Side-chain substitutions in a minibinder against a plasmid stabilization protein

The target was a plasmid stabilization protein from Pseudomonadota: MSAVHWTDEALACLEELHAHIGSVDPAAAARMIERLLARTRQLPDHPLSGRTVPDYRRADLRELLERPYRIIYRVSPGQIEIITIKHYRQRLPHQPEALARSTDAN

The starting design was a minibinder of 76 residues: SKIFRNIQEIKKIMQDLAKNKRKLRRDIREGASERAIERTQDKVDDIRAELIAARGDLLESVEAYVMGLVDRNDDQ

In silico complex, binder last:
């Protein structure tokens, strides 16, 4: 069983999609958040269940798909880090180290 | 759920932050006293601290849910 941690970027993604969807339909926003979180609950017991992210060719960078979002995570011994949540149409950064870029709201 | 309540609290805090940042910009533009500007700046700083704490609460709730430490995610 692997420990699961979330980056600041991944949390900000949850906040952002909740705000975006919720501006039109708050119940739909809550359901989308629940779907994303529920999708990640398989990871503690099945850390390799997501496919490798094709953009990077790294065995330790994987994704779960929950339409229309990609949940991108990194696997290391005994540990999972949810790095970011991206819409299918969003481009990923050229270097994977930029995936967890957090921006403070001021 | 607890996670949903955490997100709603962050949203409320962000709305308060945006309002007070607008007031600060307006006060500066309109030549308010240094004391009035400082009070609004202090308020903005206090709201930023609230936001940091609320995001920490969200993180705790999300990690507990994903690890199965919170039964049923308090969805009721």
């Amino acid at each position: 069983m692997s420990a699961v941690h979330w980056t600041d970027e991944a949390l900000a993604c949850l906040e952002e999609l909740h705000a975006h969807i919720g501006s039109v339909d708050p119940a739909a926003a809550a359901r989308m958040i629940e779907r994303l979180l529920a999708r990640t609950r398989q990871l503690p017991d099945h850390p390799l269940s997501g496919r490798t992210v094709p953009d990077y060719r790294r065995a330790d960078l994987r994704e779960l798909l929950e339409r229309p979002y990609r949940i991108i995570y990194r696997v290391s011994p005994g540990q999972i880090e949810i790095i970011t949540i991206k819409h299918y149409r969003q481009r990923l950064p050229h270097q994977p180290e930029a995936l967890a870029r957090s921006t403070d709201a001021n | 759920s607890k996670i949903f309540r955490n997100i709603q609290e962050i949203k409320k805090i962000m709305q308060d932050l945006a309002k007070n940042k607008r007031k600060l910009r307006r006060d500066i533009r309109e030549g308010a006293s240094e004391r009035a500007i400082e009070r609004t700046q202090d308020k903005v700083d206090d709201i930023r601290a609230e936001l940091i704490a609320a995001r920490g609460d969200l993180l705790e709730s999300v990690e507990a849910y994903v690890m199965g430490l919170v039964d049923r995610n308090d969805d009721q």

The site combined a strand near the target's N-terminus, including Val4, His5 and Trp6, with neighbouring helices. These offered hydrophobic residues such as Leu11 and Leu37 alongside charged ones such as Glu15 and Arg41. The binder's first helix lay against target Glu15, His18, Ala30 and Leu37, while its second ran from target Glu15 and Leu11 to the strand and Arg41. All structures and outcomes here were computed, so they are plausible predictions that no measurement has confirmed.

Each design was made from, and compared with, the best design so far. Substitutions always refer to the binder.

1. The paired substitutions p.Glu63Trp and p.Val66Ser were predicted to destabilize the complex. In the binder's second helix, Glu63 had touched target His5 and hydrogen-bonded to the backbone of target Trp6, while Val66 had nestled against target Val4, Trp6 and Thr40. The variant could not be placed reliably on the target. Losing either the carboxylate or the hydrophobic contact could have been responsible, and neither substitution was kept.

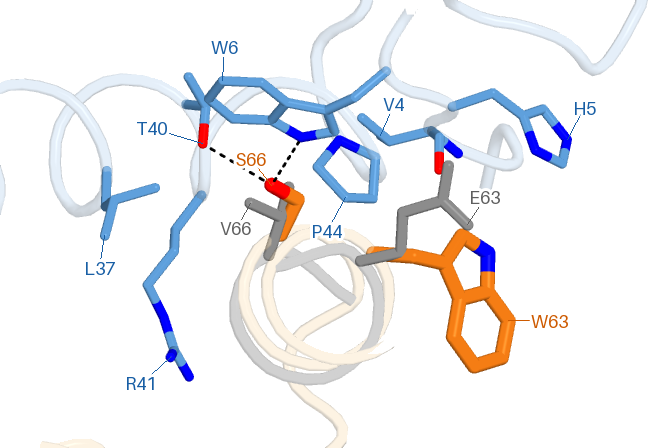
The substitutions p.Glu63Trp and p.Val66Ser near target Val4, His5, Trp6 and Thr40, with old side chains in gray, new ones in orange and target residues in blue. The close-ups each come from a single predicted structure, whose polar contacts are dashed; a bond that most other predictions lack is treated as absent in the text.

2. On its own, p.Glu63Ile was also predicted to destabilize the complex, and the starting design stayed in place. No dependable binding geometry emerged. An isoleucine side chain cannot form the hydrogen bond that glutamate had made to the backbone of target Trp6, which suggested that this part of the strand needed a polar partner.

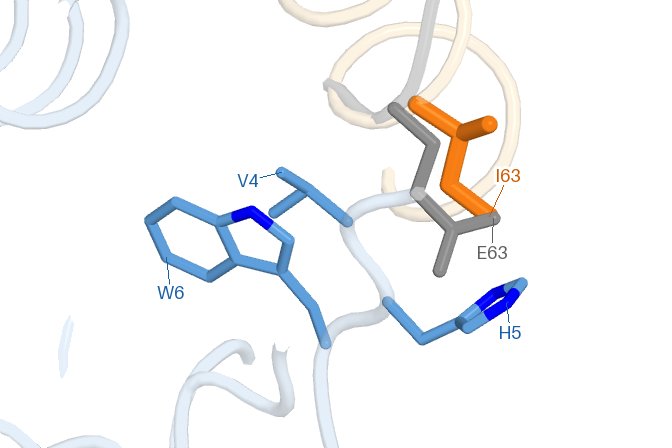
The substitution p.Glu63Ile, overlaid on the earlier pose beside target Val4, His5 and Trp6.

3. A less stable complex was predicted for p.Tyr65Glu, which was set aside. Tyr65, in the binder's second helix, had rested against target Leu37 and Arg41. Glutamate might in principle pair with arginine, but the variant's position was too uncertain to show this. The broad aromatic ring probably covered the surface better than a small charged group could.

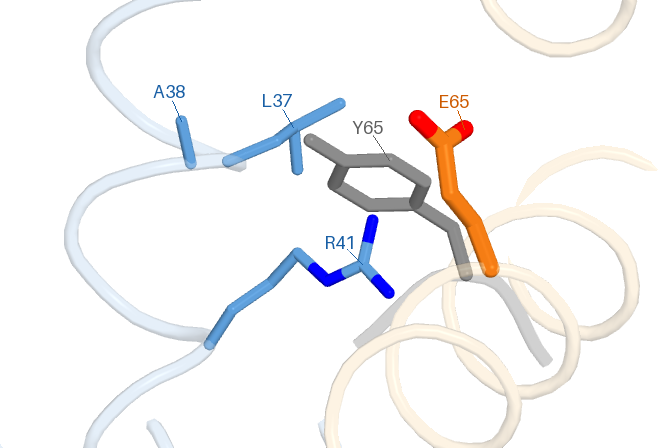
The substitution p.Tyr65Glu, overlaid on the earlier pose beside target Leu37, Ala38 and Arg41.

4. The substitution p.Leu59Pro was predicted to destabilize the complex severely and was dropped. Binder Leu59 had made hydrophobic contact with target Trp6 and Leu11, whereas the proline design had no trustworthy placement. Proline lacks the amide hydrogen used in helical hydrogen bonding, so it may have distorted the second helix as well as removing those contacts.

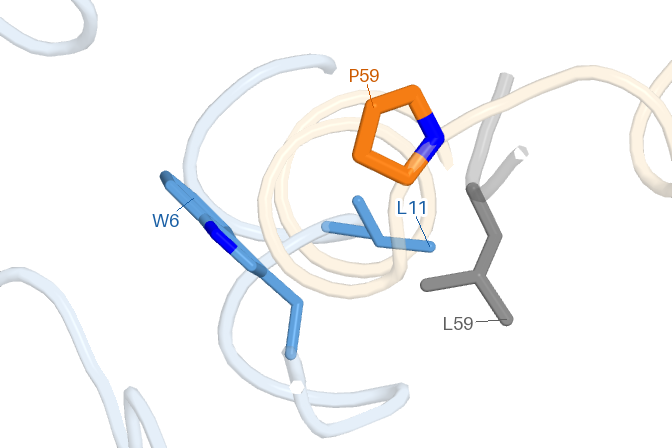
The substitution p.Leu59Pro, overlaid on the earlier pose beside target Trp6 and Leu11.

5. At the same position, p.Leu59Arg was predicted to stabilize the complex greatly. Arginine kept the contact with target Leu11, reached His5, hydrogen-bonded to the backbone of Trp6 and formed a salt bridge with Asp8. Its aliphatic stem apparently did part of leucine's job, while its charged tip engaged polar groups that leucine could not. Elsewhere, binder Glu63 gained contact with target Val4, and binder Arg72 met target Glu34 and formed a salt bridge with it. This became the best design so far.

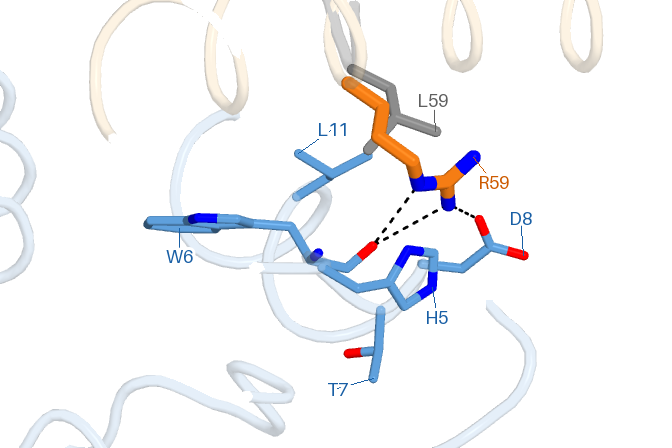
The substitution p.Leu59Arg among target His5, Trp6, Asp8 and Leu11.

6. Predicted stability was essentially unchanged by p.Met67Asn, which was not carried forward. Met67, late in the binder's second helix, had touched target Met1, Ala3, Val4 and Pro44. Asparagine reached only Val4 but hydrogen-bonded to its backbone, perhaps offsetting the lost hydrophobic coverage. Binder Val62 also gained contact with target Leu11, while binder Glu63 lost its contact with target Val4.

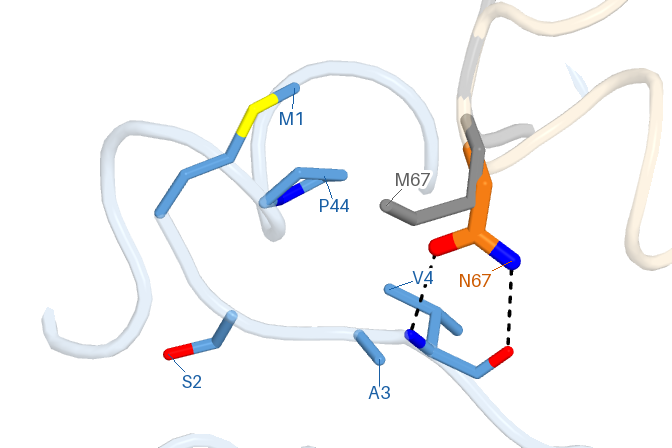
The substitution p.Met67Asn near target Met1, Ala3, Val4 and Pro44.

7. The substitution p.Leu58Ile was predicted to destabilize the complex, so leucine stayed. Leu58, in the binder's second helix, had sat against target Leu11, but isoleucine only grazed target Leu11 and Glu15. The two side chains are isomers, so shape was the likely cause: isoleucine branches nearer the backbone and carries less bulk at its tip.

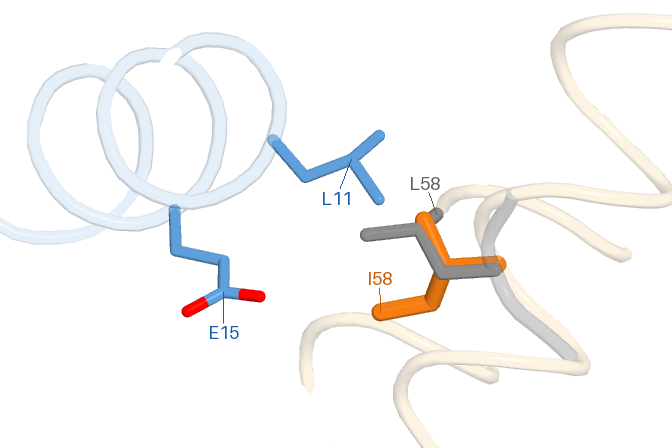
The substitution p.Leu58Ile beside target Leu11 and Glu15.

8. Together, p.Arg55Phe and p.Tyr65Leu were predicted to destabilize the complex sharply, and both were discarded. Arg55, in the binder's second helix, had formed a salt bridge with target Glu15 and a hydrogen bond with target Thr103. Binder Tyr65 had contacted target Leu37 and Arg41, with a backbone hydrogen bond to the latter. The new contacts could not be established, and the cost of losing the charge could not be separated from that of losing the tyrosine ring.

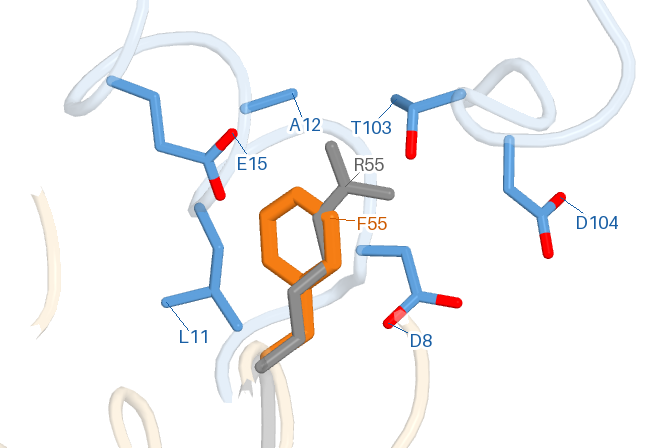
The substitution p.Arg55Phe, overlaid on the earlier pose near target Asp8, Glu15, Thr103 and Asp104.

9. Strong destabilization was also predicted for p.Ile10Thr with p.Arg55Tyr, and neither was retained. Ile10, in the binder's first helix, had leaned on target Glu15, the same residue that paired with binder Arg55. The variant's placement was uncertain. Threonine offered less hydrophobic surface and tyrosine no positive charge, so either could have disturbed the contacts around that glutamate.

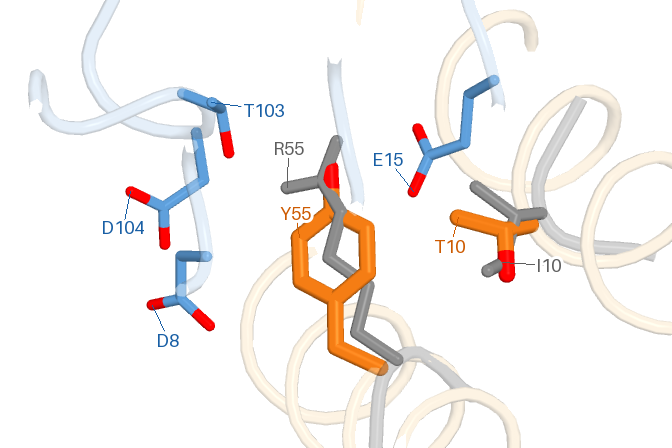
The substitutions p.Ile10Thr and p.Arg55Tyr, overlaid on the earlier pose near target Asp8, Glu15, Thr103 and Asp104.

10. With p.Leu58Met, the complex was predicted to be about as stable as before. Methionine kept leucine's contact with target Leu11 and extended to Leu14 and Glu15, while binder Val62 gained contact with target Leu11. A flexible, unbranched chain seemed to fit where isoleucine had not, but the wider contact brought no evident benefit, and Leu58 remained in the binder.

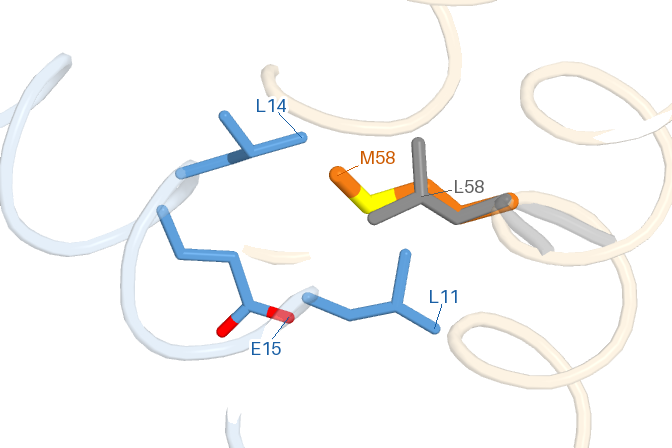
The substitution p.Leu58Met beside target Leu11, Leu14 and Glu15.

11. Combining p.Arg59Tyr and p.Gly68Tyr was predicted to destabilize the complex greatly. Binder Arg59 had engaged target His5, Trp6, Asp8 and Leu11, whereas Gly68, in a binder loop, had only brushed target Arg41. Neither tyrosine could be positioned with confidence. Loss of the salt bridge to target Asp8 was a plausible cause, but replacing a flexible glycine with a bulky ring could also have contributed. The pair was not kept.

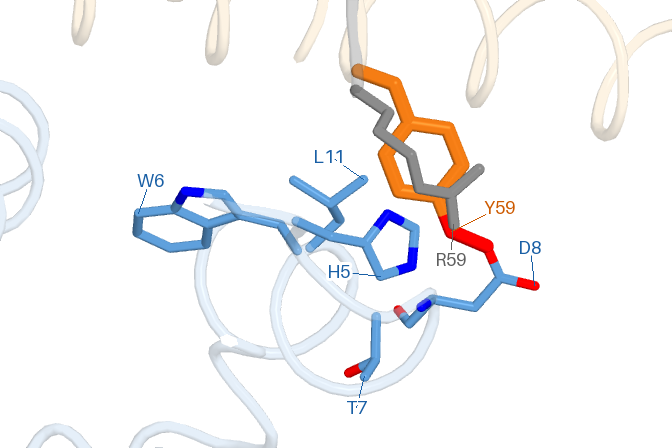
The substitution p.Arg59Tyr among target His5, Trp6, Asp8 and Leu11.

12. Made alone, p.Arg55Tyr was predicted to destabilize the complex severely and was rejected. Again, no reliable arrangement emerged. This substitution was therefore enough for a large loss without p.Ile10Thr, its partner in design 9. The likeliest reason was that a neutral aromatic ring could not replace arginine's salt bridge to target Glu15, and the hydrogen bond to target Thr103 may have gone too.

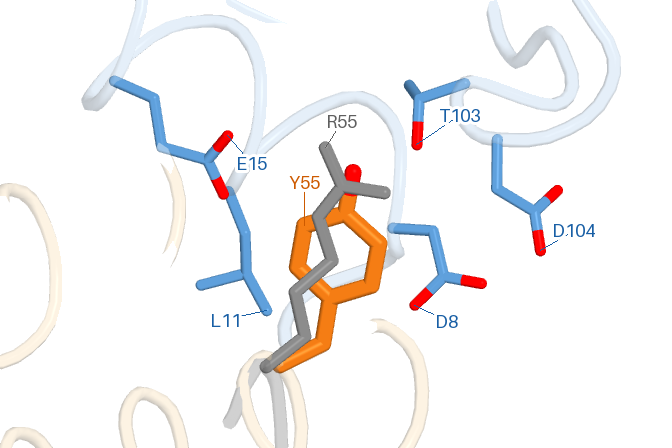
The substitution p.Arg55Tyr, overlaid on the earlier pose near target Leu11, Glu15 and Thr103.

13. In the first helix, p.Ile7Leu was predicted to stabilize the complex. Isoleucine had contacted only target His18, whereas leucine also reached Leu14, Glu15 and Ile33. As at binder position 58, branching farther from the backbone appeared to suit the surface. Binder Leu17 and Leu51 gained contact with target Ala105, although binder Arg72 no longer lay against target Glu34. This design, carrying Leu7 and Arg59, became the best design so far.

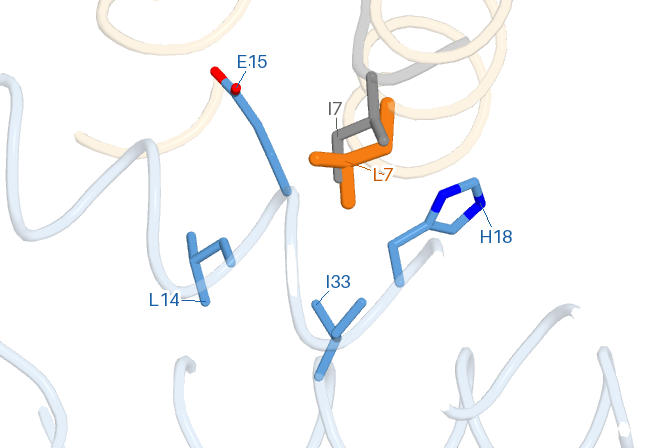
The substitution p.Ile7Leu among target Leu14, Glu15, His18 and Ile33.

14. The pair p.Ile10Val and p.Arg72Leu was predicted to stabilize the complex further. Valine preserved isoleucine's contact with target Glu15. In the binder's C-terminal loop, Arg72 had been left without a persistent partner, and leucine settled against target Glu34, presumably along its aliphatic portion. Binder Lys11 also gained contact with target Ala19, and binder Leu58 with target Glu15. Neither substitution was tested alone, so the gain belonged to the pair, and both entered the best design so far.

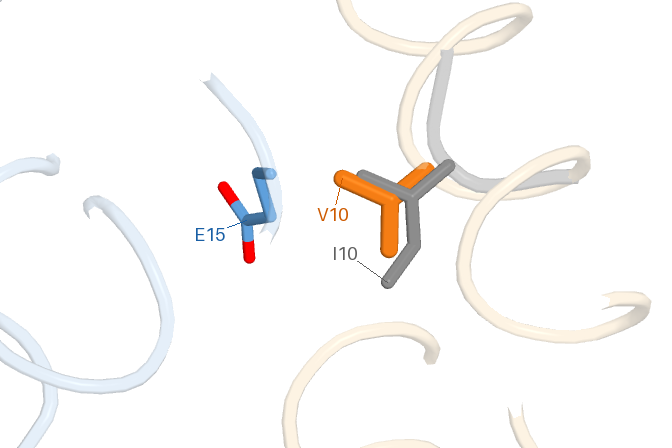
The substitution p.Ile10Val beside target Glu15.

15. No appreciable change in stability was predicted for p.Val66Met, and valine was retained. Methionine kept the contacts with target Val4, Trp6 and Thr40 and added Leu43, Pro44 and Ile82. This largely hydrophobic patch seemed to have room for a longer side chain, but the contacts did not explain why filling it brought no gain.

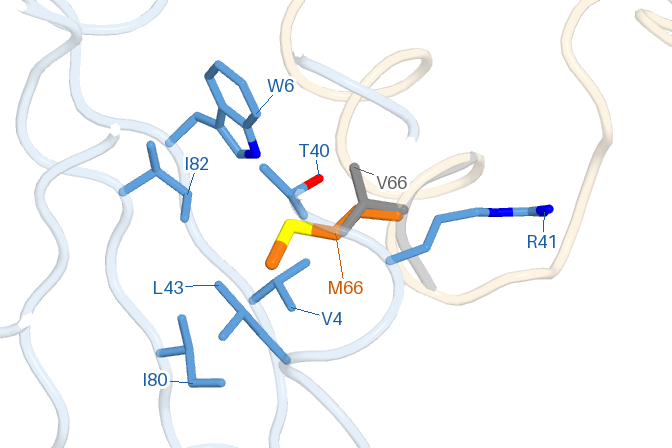
The substitution p.Val66Met among target Val4, Trp6, Thr40, Leu43 and Ile82.

16. The substitution p.Asp71Asn was predicted to be neutral and was not adopted. From this binder loop position, aspartate and asparagine alike made only glancing contact with target Arg41. The negative charge had probably contributed little, despite the nearby positive one.

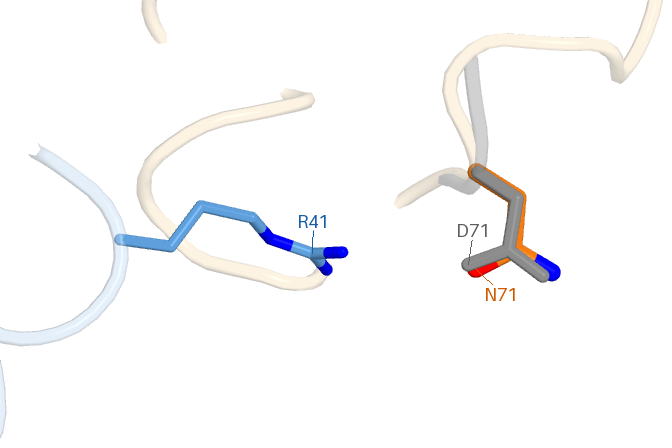
The substitution p.Asp71Asn near target Arg41.

17. The charge reversal p.Asp74Arg left predicted stability about the same and was not kept. Neither side chain made lasting contact with the target from this loop position, which probably explained the tolerance. Binder Lys11 gained contact with target His18, without evident effect.

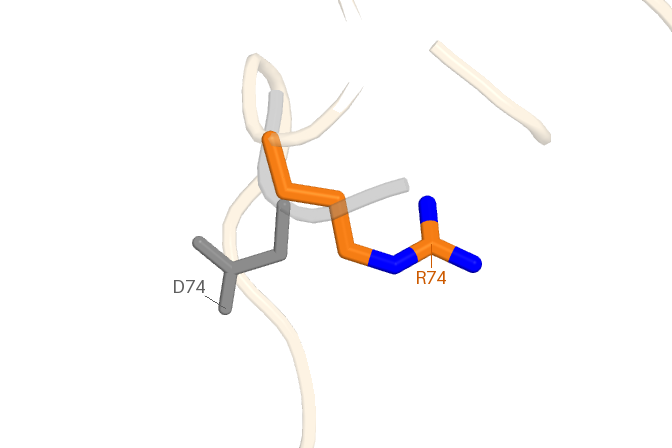
The substitution p.Asp74Arg, with no target residue near enough to be drawn.

The best design overall was design 14, which carried p.Ile7Leu, p.Ile10Val, p.Leu59Arg and p.Arg72Leu and was predicted to form a far more stable complex than the starting design. Its interface was modelled with confidence, and its sequence was: SKIFRNLQEVKKIMQDLAKNKRKLRRDIREGASERAIERTQDKVDDIRAELIAARGDLRESVEAYVMGLVDLNDDQ

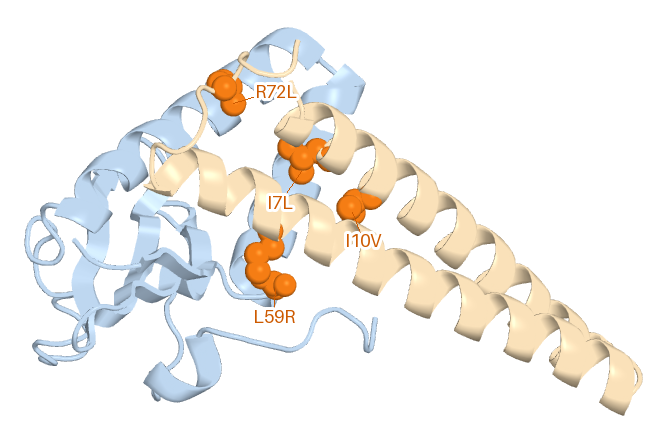
The whole final complex, with the target in pale blue, the binder in pale orange and side chains that differ from the start as orange spheres.

For this target, the predictions favored a second helix that combined specific polar contacts with hydrophobic coverage. Binder Arg55 and Arg59 paired with target Glu15 and Asp8, respectively, and binder Arg59 and Glu63 hydrogen-bonded to the target strand at Trp6. Around them, leucine or methionine at binder position 58 covered target Leu11, binder Val62 and Tyr65 covered target Leu37, and valine or methionine at binder position 66 met target Val4 and Trp6. In the first helix, leucine was favored at position 7, and valine at position 10 was favored jointly with leucine at loop position 72.

The predictions argued against an aromatic ring at binder position 55, isoleucine at 58 or 63, proline at 59 and glutamate at 65. They were indifferent to the substitutions tried at 67, 71 and 74, and longer side chains at 58 and 66 added contact without adding predicted stability. What they favored most was positive charge facing target Asp8 and Glu15, hydrogen-bonding partners for the strand, and hydrophobic side chains shaped to fit the surrounding surface.